The target is a bacterial phosphotyrosine protein phosphatase I domain-containing protein.

Target sequence: MKRKFLFVCSQNKWRSPTAEQIFSERTDIDVSSAGTNNDAENPLDTEQVEWADVIVAMERQHRTKIQQRFKTAINGKKIVVLGIPDNYRFMDSDLIRLLKEKMRRHFPN

Starting nanobody, numbered sequentially along the chain: QVQLQESGGGLVQAGGSLRLSCAASGTTFELKRMGWYRQAPGKEREFVATIFRKGYIVYADSVKGRFTISRDNAKNTVYLQMNSLKPEDTAVYYCAVMLRPSPGGPSTRIYWGQGTQVTVSS

Predicted starting complex, target first:
Amino acid sequence: MKRKFLFVCSQNKWRSPTAEQIFSERTDIDVSSAGTNNDAENPLDTEQVEWADVIVAMERQHRTKIQQRFKTAINGKKIVVLGIPDNYRFMDSDLIRLLKEKMRRHFPN
Amino acid sequence: QVQLQESGGGLVQAGGSLRLSCAASGTTFELKRMGWYRQAPGKEREFVATIFRKGYIVYADSVKGRFTISRDNAKNTVYLQMNSLKPEDTAVYYCAVMLRPSPGGPSTRIYWGQGTQVTVSS
């Protein structure tokens, strides 16, 4: 059973979809992405939080929102904060490099 | 299941144009972003363009001003209009679609087309 990683930012336009896109090629994990804002491309909900084994927030504010909104579903789940600011667009090469660097120690390989 | 049908590739002289299309079909699904990637021989696959469900568009710098992505949500089809083609654009072009999560299933799914060859001769 593959570990399930859920990448989360505010709007699900730039950072979290880039993570979802580049890491979808790995065969040792399952990936998804969502946004904390109600108007996000794919808004985060309880089912997605329950699905995840590891939640990867781009910023501390995202972790705070997830913890506040999804108390029960979060129980016992690992939440990682990468500290990647909202300075990048989808598939930006610098963003890709940052994501790969910051996620290296969190993947099973 | 989602099936992707790509078309529109071929051989063209530098400066010419091609229009790619990719239709997603299958049982109940809703698409998030749709996009195009390409892979030249001996190189890693690279991002070309994406269009999000809500209409936002992103292009790779190498194709800005020459390529135009669009989508028809009623047909679940994404298009790539490629103008001013250069030999460096020679590659296999893949469409990619990301599904919205559905109840009872995996939350998100990515599907890739089989690829269509674009060859730009000098």
């Amino acid at each position: 059973m593959k570990r399930k990683f859920l990448f989360v930012c505010s709007q699900n336009k730039w950072r979290s979809p880039t993570a979802e896109q580049i890491f979808s090629e790995r065969t040792d994990i399952d990936v998804s992405s969502a946004g904390t804002n109600n108007d996000a491309e794919n808004p985060l909900d309880t089912e997605q939080v329950e699905w995840a084994d590891v939640i990867v927030a781009m910023e501390r504010q995202h972790r705070t929102k997830i913890q506040q909104r999804f108390k029960t579903a979060i129980n016992g789940k690992k939440i990682v904060v990468l500290g990647i600011p909202d300075n990048y667009r989808f598939m930006d090469s610098d963003l890709i490099r940052l994501l790969k660097e910051k996620m290296r120690r969190h993947f099973p390989n | 299941q989602v099936q992707l049908q790509e078309s529109g590739g071929g051989l063209v002289q530098a400066g010419g144009s091609l229009r790619l299309s990719c239709a997603a079909s299958g049982t109940t699904f809703e698409l998030k972003r749709m996009g195009w990637y390409r892979q030249a021989p001996g190189k890693e696959r690279e991002f070309v363009a994406t269009i999000f469900r809500k209409g936002y568009i992103v292009y790779a710098d190498s194709v800005k001003g020459r390529f135009t992505i669009s989508r028809d949500n009623a047909k679940n089809t994404v298009y790539l209009q490629m103008n001013s083609l250069k030999p460096e654009d020679t590659a296999v072009y893949y469409c990619a679609v990301m599904l919205r999560p559905s109840p009872g299933g995996p939350s998100t799914r990515i599907y890739w087309g089989q690829g269509t060859q674009v060859t730009v001769s000098s």

All structures and binding effects described here are computed predictions, and none has been measured.

The first mutant is Arg33Leu, in the binder's CDR1. Arg33 forms a salt bridge with target Glu20, hydrogen bonds to Gln21 and the Pro17 backbone, and rests against Pro17 and Phe90. Bearing this substitution, the binder is predicted to bind much less strongly. Leucine keeps only the Phe90 contact, probably because a shorter, nonpolar side chain cannot satisfy the polar groups on this target helix. The starting sequence remains the working design.

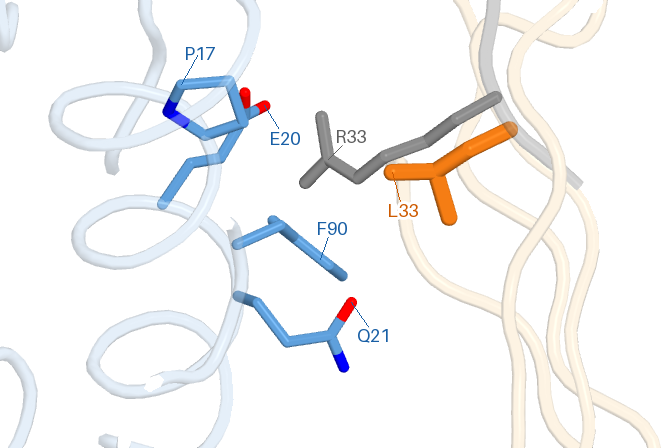
Arg33Leu beside target Pro17, Glu20, Gln21 and Phe90, with the old side chain gray, the new one orange and target residues blue. In every panel, a dashed line is a polar contact in that particular model; the discussion ignores those that don't recur across predictions.

Next comes Arg33Gly + Arg53His + Thr108Tyr. Arg33 holds the helix as above, Arg53 in CDR2 hydrogen bonds to the backbone of target Glu41, and Thr108 in CDR3 only grazes target Val31. Predicted engagement of the target wanes sharply. Gly33 and His53 make no lasting contact, and Tyr108 merely brushes Glu20 and Val31. Losing Arg33 is a plausible cause, though the three effects cannot be separated. None is kept.

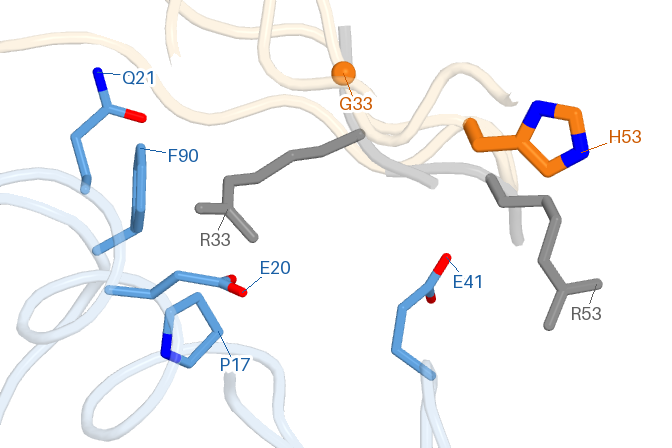
Arg33Gly and Arg53His with target Pro17, Glu20, Gln21, Glu41 and Phe90.

Tyr56Phe removes the hydroxyl from a CDR2 ring that lies against target Trp14. The prediction is an improvement on the working design. Phenylalanine keeps Trp14 and also meets Lys13 and Glu41, although binder Arg33 no longer packs against Pro17. Without a hydroxyl to accommodate, the ring may settle more closely against tryptophan and the aliphatic parts of the other two side chains. Phe56 joins the working design.

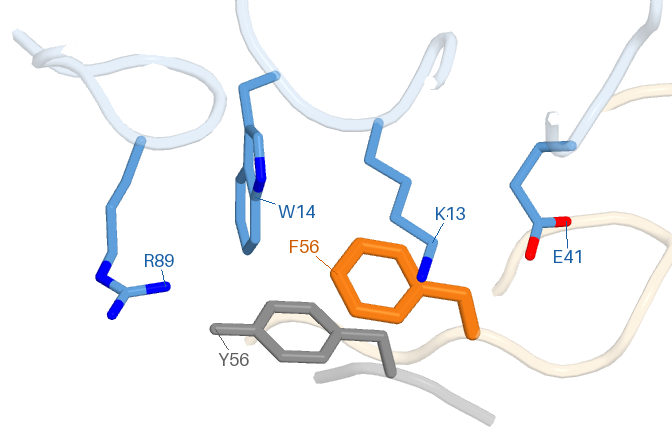
Tyr56Phe among target Lys13, Trp14, Glu41 and Arg89.

Arg53Lys exchanges one positive side chain for another at a CDR2 position that now makes only glancing contact with target Glu41. With this substitution, the binder is expected to bind more strongly. Lysine is just as peripheral, so its own contacts do not explain the gain. Elsewhere, binder Arg33 recovers its packing and backbone hydrogen bond at target Pro17, and binder Met98 meets Gln21. Lys53 is carried forward alongside Phe56.

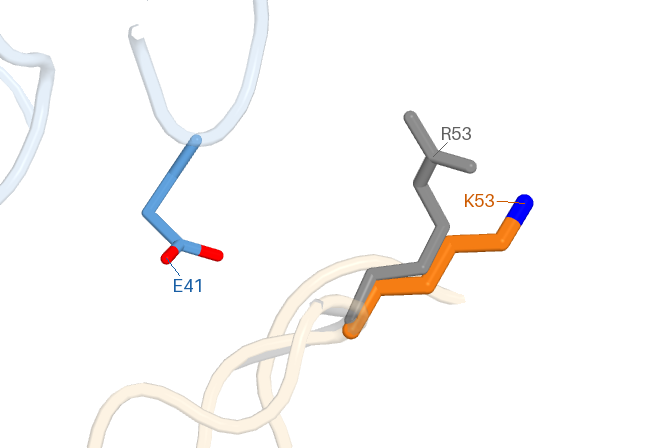
Arg53Lys near target Glu41.

Arg33Tyr puts an aromatic ring with a hydroxyl in place of the arginine that contacts target Pro17, Glu20, Gln21 and Phe90. Modelled engagement falls steeply. Tyrosine hydrogen bonds to Glu20 and the Pro17 backbone, but the salt bridge, the bond to Gln21 and the side chain's packing are gone. Hydrogen bonding alone appears insufficient here, and charge combined with flexible reach is probably what counts. Arg33 stays.

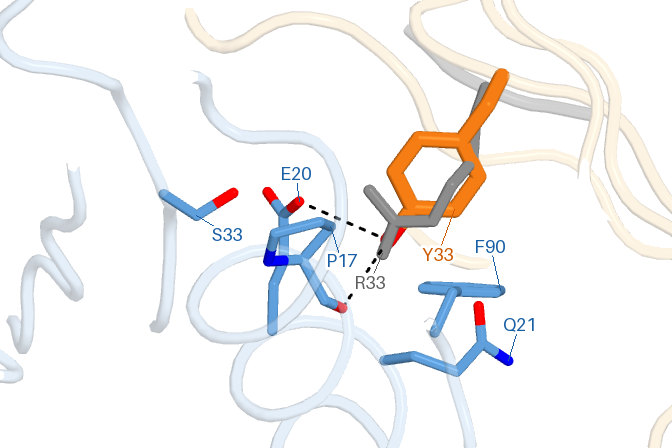
Arg33Tyr with target Pro17, Glu20, Gln21, Ser33 and Phe90.

Arg109Asn alters a CDR3 residue that lies along target strand residues Asp30 and Val31 and forms a salt bridge with Asp30. The computed result is essentially no change from the working design. Asparagine gives up those contacts and hydrogen bonds to the Val31 backbone. The new bond may compensate, or the salt bridge may be worth little, as is common for exposed ion pairs. The mutation is not adopted.

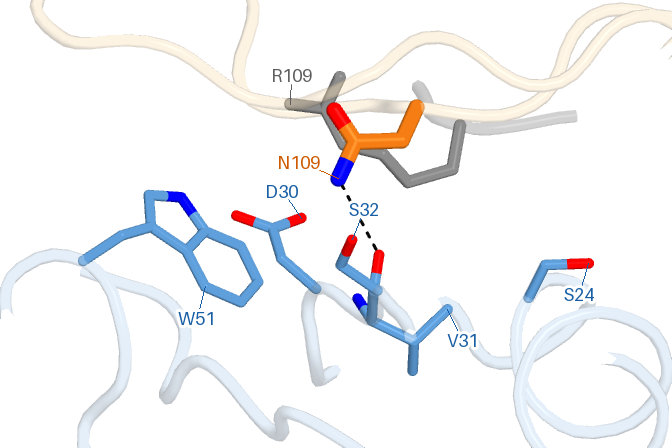
Arg109Asn beside target Asp30, Val31 and Ser32.

Phe52Pro + Phe56Leu + Ile110Thr changes two CDR2 rings and a CDR3 residue. Phe52 contacts target Lys13, Pro17 and Glu41, Phe56 contacts Lys13, Trp14 and Glu41, and Ile110 rests on Ser24. Carrying all three, the binder is predicted to bind far less strongly. Pro52 retains only Glu41, Leu56 retains Lys13 and Trp14, and Thr110 hydrogen bonds to Ser24. Binder Lys32 also loses its hydrogen bonds to target Ser32 and Ser33. Reduced aromatic cover and a proline-constrained CDR2 backbone could both contribute, but neither is tested alone. The working design is unchanged.

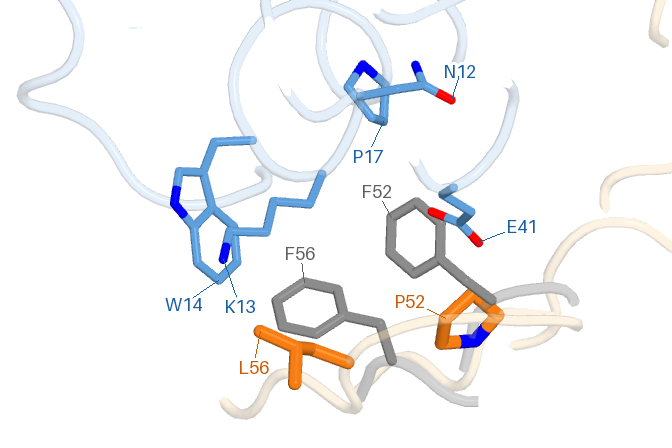
Phe52Pro and Phe56Leu with target Lys13, Trp14, Pro17 and Glu41.

Arg33Ile places a branched hydrophobic side chain where arginine links target Glu20, Gln21, Pro17 and Phe90. Engagement by this variant is predicted to weaken greatly. Isoleucine makes only faint contact with Pro17, and the salt bridge from binder Arg109 to target Asp30 also disappears. Like the other replacements at position 33, it offers Glu20 no positive charge, which likely accounts for much of the loss. It is discarded.

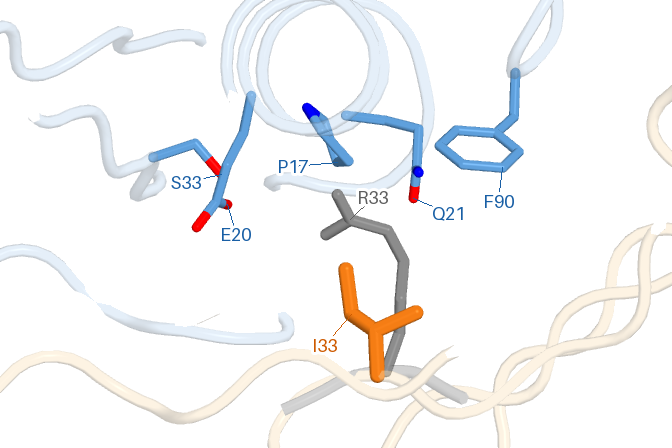
Arg33Ile with target Pro17, Glu20, Gln21, Ser33 and Phe90.

Gly55His adds a side chain at a CDR2 position that scarcely reaches target Glu41. The model gives a regression from the working design. Histidine is no better connected to Glu41, so contacts at this position offer no explanation. Glycine may allow a backbone conformation that positions neighboring Lys54 and Phe56. Gly55 is retained.

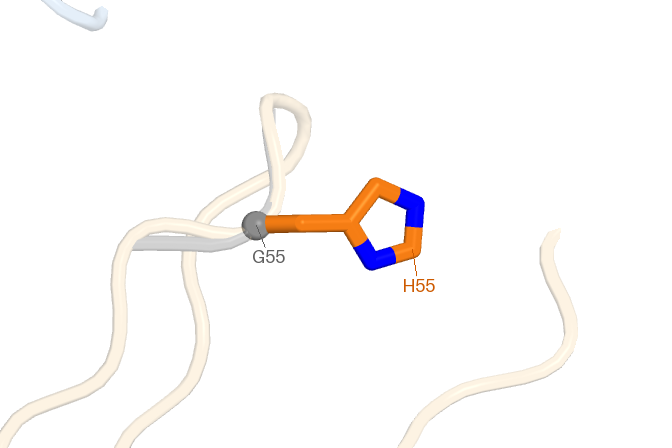
Gly55His, with no target residue close enough to be drawn.

Val58Ile slightly enlarges a CDR2 side chain that sits against target Trp14 and Phe90. Bearing this substitution, the binder is expected to bind less strongly. Isoleucine touches the same rings, while binder Met98 loses contact with target Gln21 and binder Arg109 loses its salt bridge to Asp30. Space beside the rings may be limited, so that extra bulk nudges the binder without finding a new partner. The mutation is dropped.

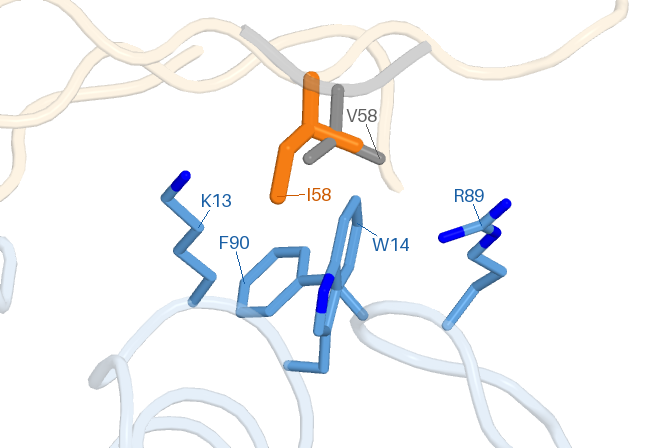
Val58Ile next to target Lys13, Trp14, Arg89 and Phe90.

Pro101Phe replaces a CDR3 proline that touches target Ser32 and Trp51. Predicted engagement persists at about the same level. Phenylalanine keeps Trp51 and trades Ser32 for Gln48, while binder Arg100 loses a salt bridge to target Asp45. The larger ring seems to rearrange contacts without a net benefit, and the working design keeps Pro101.

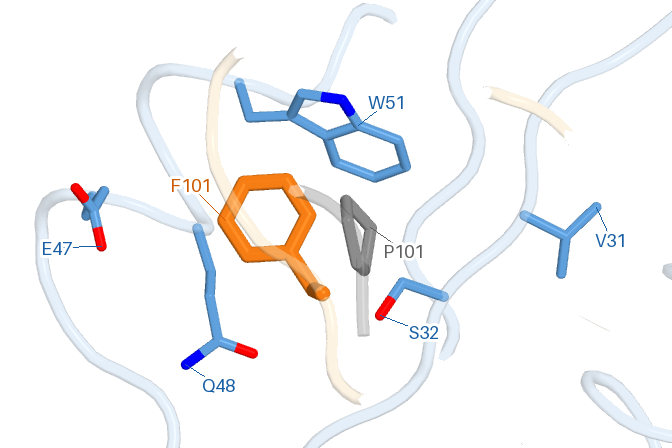
Pro101Phe near target Ser32, Gln48 and Trp51.

Phe52His + Lys54Leu + Phe56Ile falls entirely within CDR2. The two phenylalanines together cover target Lys13, Trp14, Pro17 and Glu41, while Lys54 hydrogen bonds to the Ala40 backbone and, through its own backbone, to Glu41. The prediction is a large regression, with a shift in how the binder sits. His52 hydrogen bonds to Glu41 but leaves Lys13 and Pro17. Leu54 touches Glu41 without either hydrogen bond, and Ile56 keeps Lys13 and Trp14. The combined loss of packing and polar anchors probably loosens this loop's hold, though no single mutation can be blamed. All three are set aside.

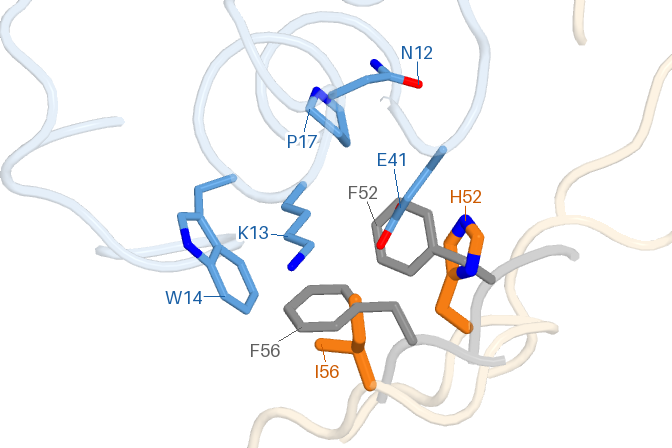
Phe52His and Phe56Ile with target Lys13, Trp14, Pro17 and Glu41.

Val58Ala + Thr108Val + Ile110Leu spans CDR2 and CDR3. Val58 touches target Trp14 and Phe90, Thr108 has no persistent contact, and Ile110 lies on Ser24. With these substitutions, the binder is predicted to bind more strongly. Ala58 keeps only Phe90, and binder Phe52 now reaches that ring too. Val108 nestles against Glu20 and Val31 and forms a backbone-to-backbone hydrogen bond with Val31, while Leu110 contacts Glu25. Valine's preference for extended backbones may help CDR3 pair with the target strand, and alanine may ease crowding, consistent with the Val58Ile result. The gain belongs to the set, and all three enter the working design.

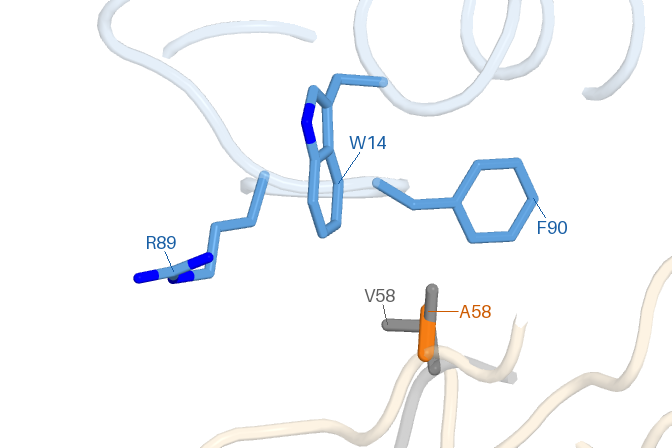
Val58Ala beside target Trp14, Arg89 and Phe90.

Pro106Tyr changes a CDR3 residue that now lies against target Glu47, Gln48 and Trp51 and hydrogen bonds through its backbone to Ser32. Computed engagement stays much as it was. Tyrosine preserves all these contacts, although neighboring binder Ser107 loses its hydrogen bond to Trp51. The site appears to have room for a larger ring without rewarding it. Pro106 stays.

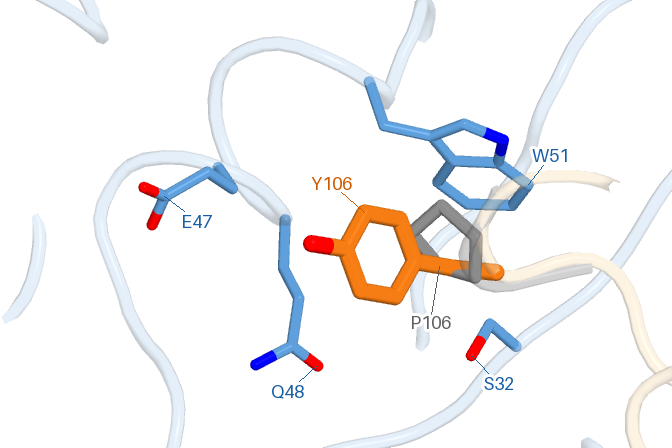
Pro106Tyr with target Ser32, Glu47, Gln48 and Trp51.

Arg33Met + Phe56Asp + Leu110Arg alters the charge in each CDR. Arg33 contacts target Pro17, Glu20, Gln21 and Phe90, Phe56 rests on Lys13 and Trp14, and Leu110 touches Glu25. The modelled outcome is far below the working design. Met33 keeps only Phe90. Asp56 forms a salt bridge with Lys13, but leaves Trp14 and sits near the like charge of Glu41. Arg110 forms a salt bridge with Glu25 and a hydrogen bond to the Gln21 backbone. These new interactions apparently cannot offset the losses, and the earlier single mutants suggest that removing Arg33 could be enough to explain the drop. None is carried forward.

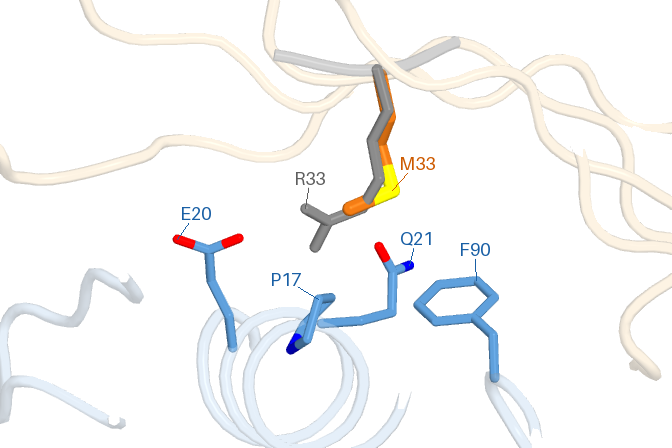
Arg33Met with target Pro17, Glu20, Gln21 and Phe90.

Pro106Ile puts a branched side chain in place of the proline that contacts target Ser32, Glu47, Gln48 and Trp51. Bearing this substitution, the binder is expected to bind with about the same strength. Isoleucine keeps both the packing and the backbone bond to Ser32, and binder Ser107 again loses its bond to Trp51. Three differently shaped residues fare alike here, which suggests that backbone placement matters more than the side chain. The working design is unchanged.

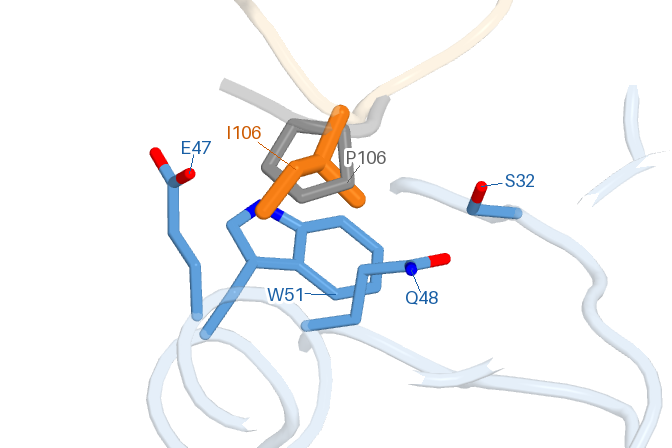
Pro106Ile with target Ser32, Glu47, Gln48 and Trp51.

The best design overall carries Arg53Lys + Tyr56Phe + Val58Ala + Thr108Val + Ile110Leu. It is predicted to bind far better than the starting nanobody, with a confidently modelled interface.

Final sequence: QVQLQESGGGLVQAGGSLRLSCAASGTTFELKRMGWYRQAPGKEREFVATIFKKGFIAYADSVKGRFTISRDNAKNTVYLQMNSLKPEDTAVYYCAVMLRPSPGGPSVRLYWGQGTQVTVSS

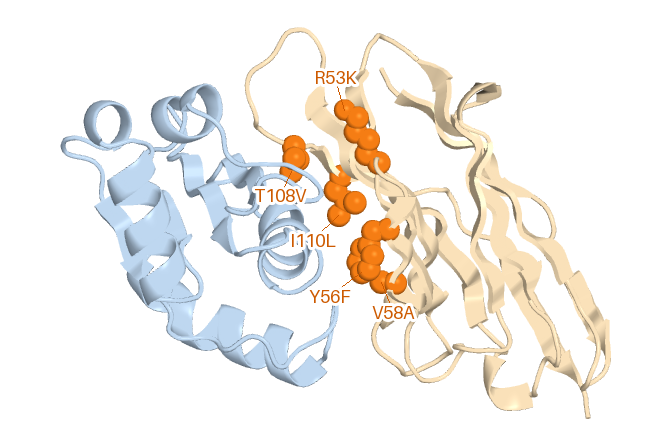
The whole final complex, with the target pale blue, the binder pale orange and the side chains that differ from the start as orange spheres.

Against this target, the predictions most clearly favor arginine at binder position 33, where it pairs with target Glu20, hydrogen bonds to Gln21 and the Pro17 backbone, and reaches Phe90. Leucine, isoleucine and tyrosine each carry a large predicted cost. Binder Lys32, Tyr37 and Met98 also contact that helix, though they are never varied.

In CDR2, the predictions favor phenylalanine over tyrosine at 56, against target Lys13 and Trp14, along with lysine at 53 and glycine at 55. Phe52 and Lys54 look worth keeping, although they are replaced only in combinations. A small residue seems to suit position 58, which joins binder Phe47, Thr50 and Phe52 around target Phe90.

In CDR3, the favored design has valine at 108, paired with the target strand at Val31, and leucine at 110, against Glu25, both supported only as a set with Ala58. Positions 101, 106 and 109 tolerate the replacements tried without predicted gain. The changes to avoid, on these predictions, are removing the charge at 33, adding bulk at 55 or 58, and replacing both CDR2 phenylalanines together.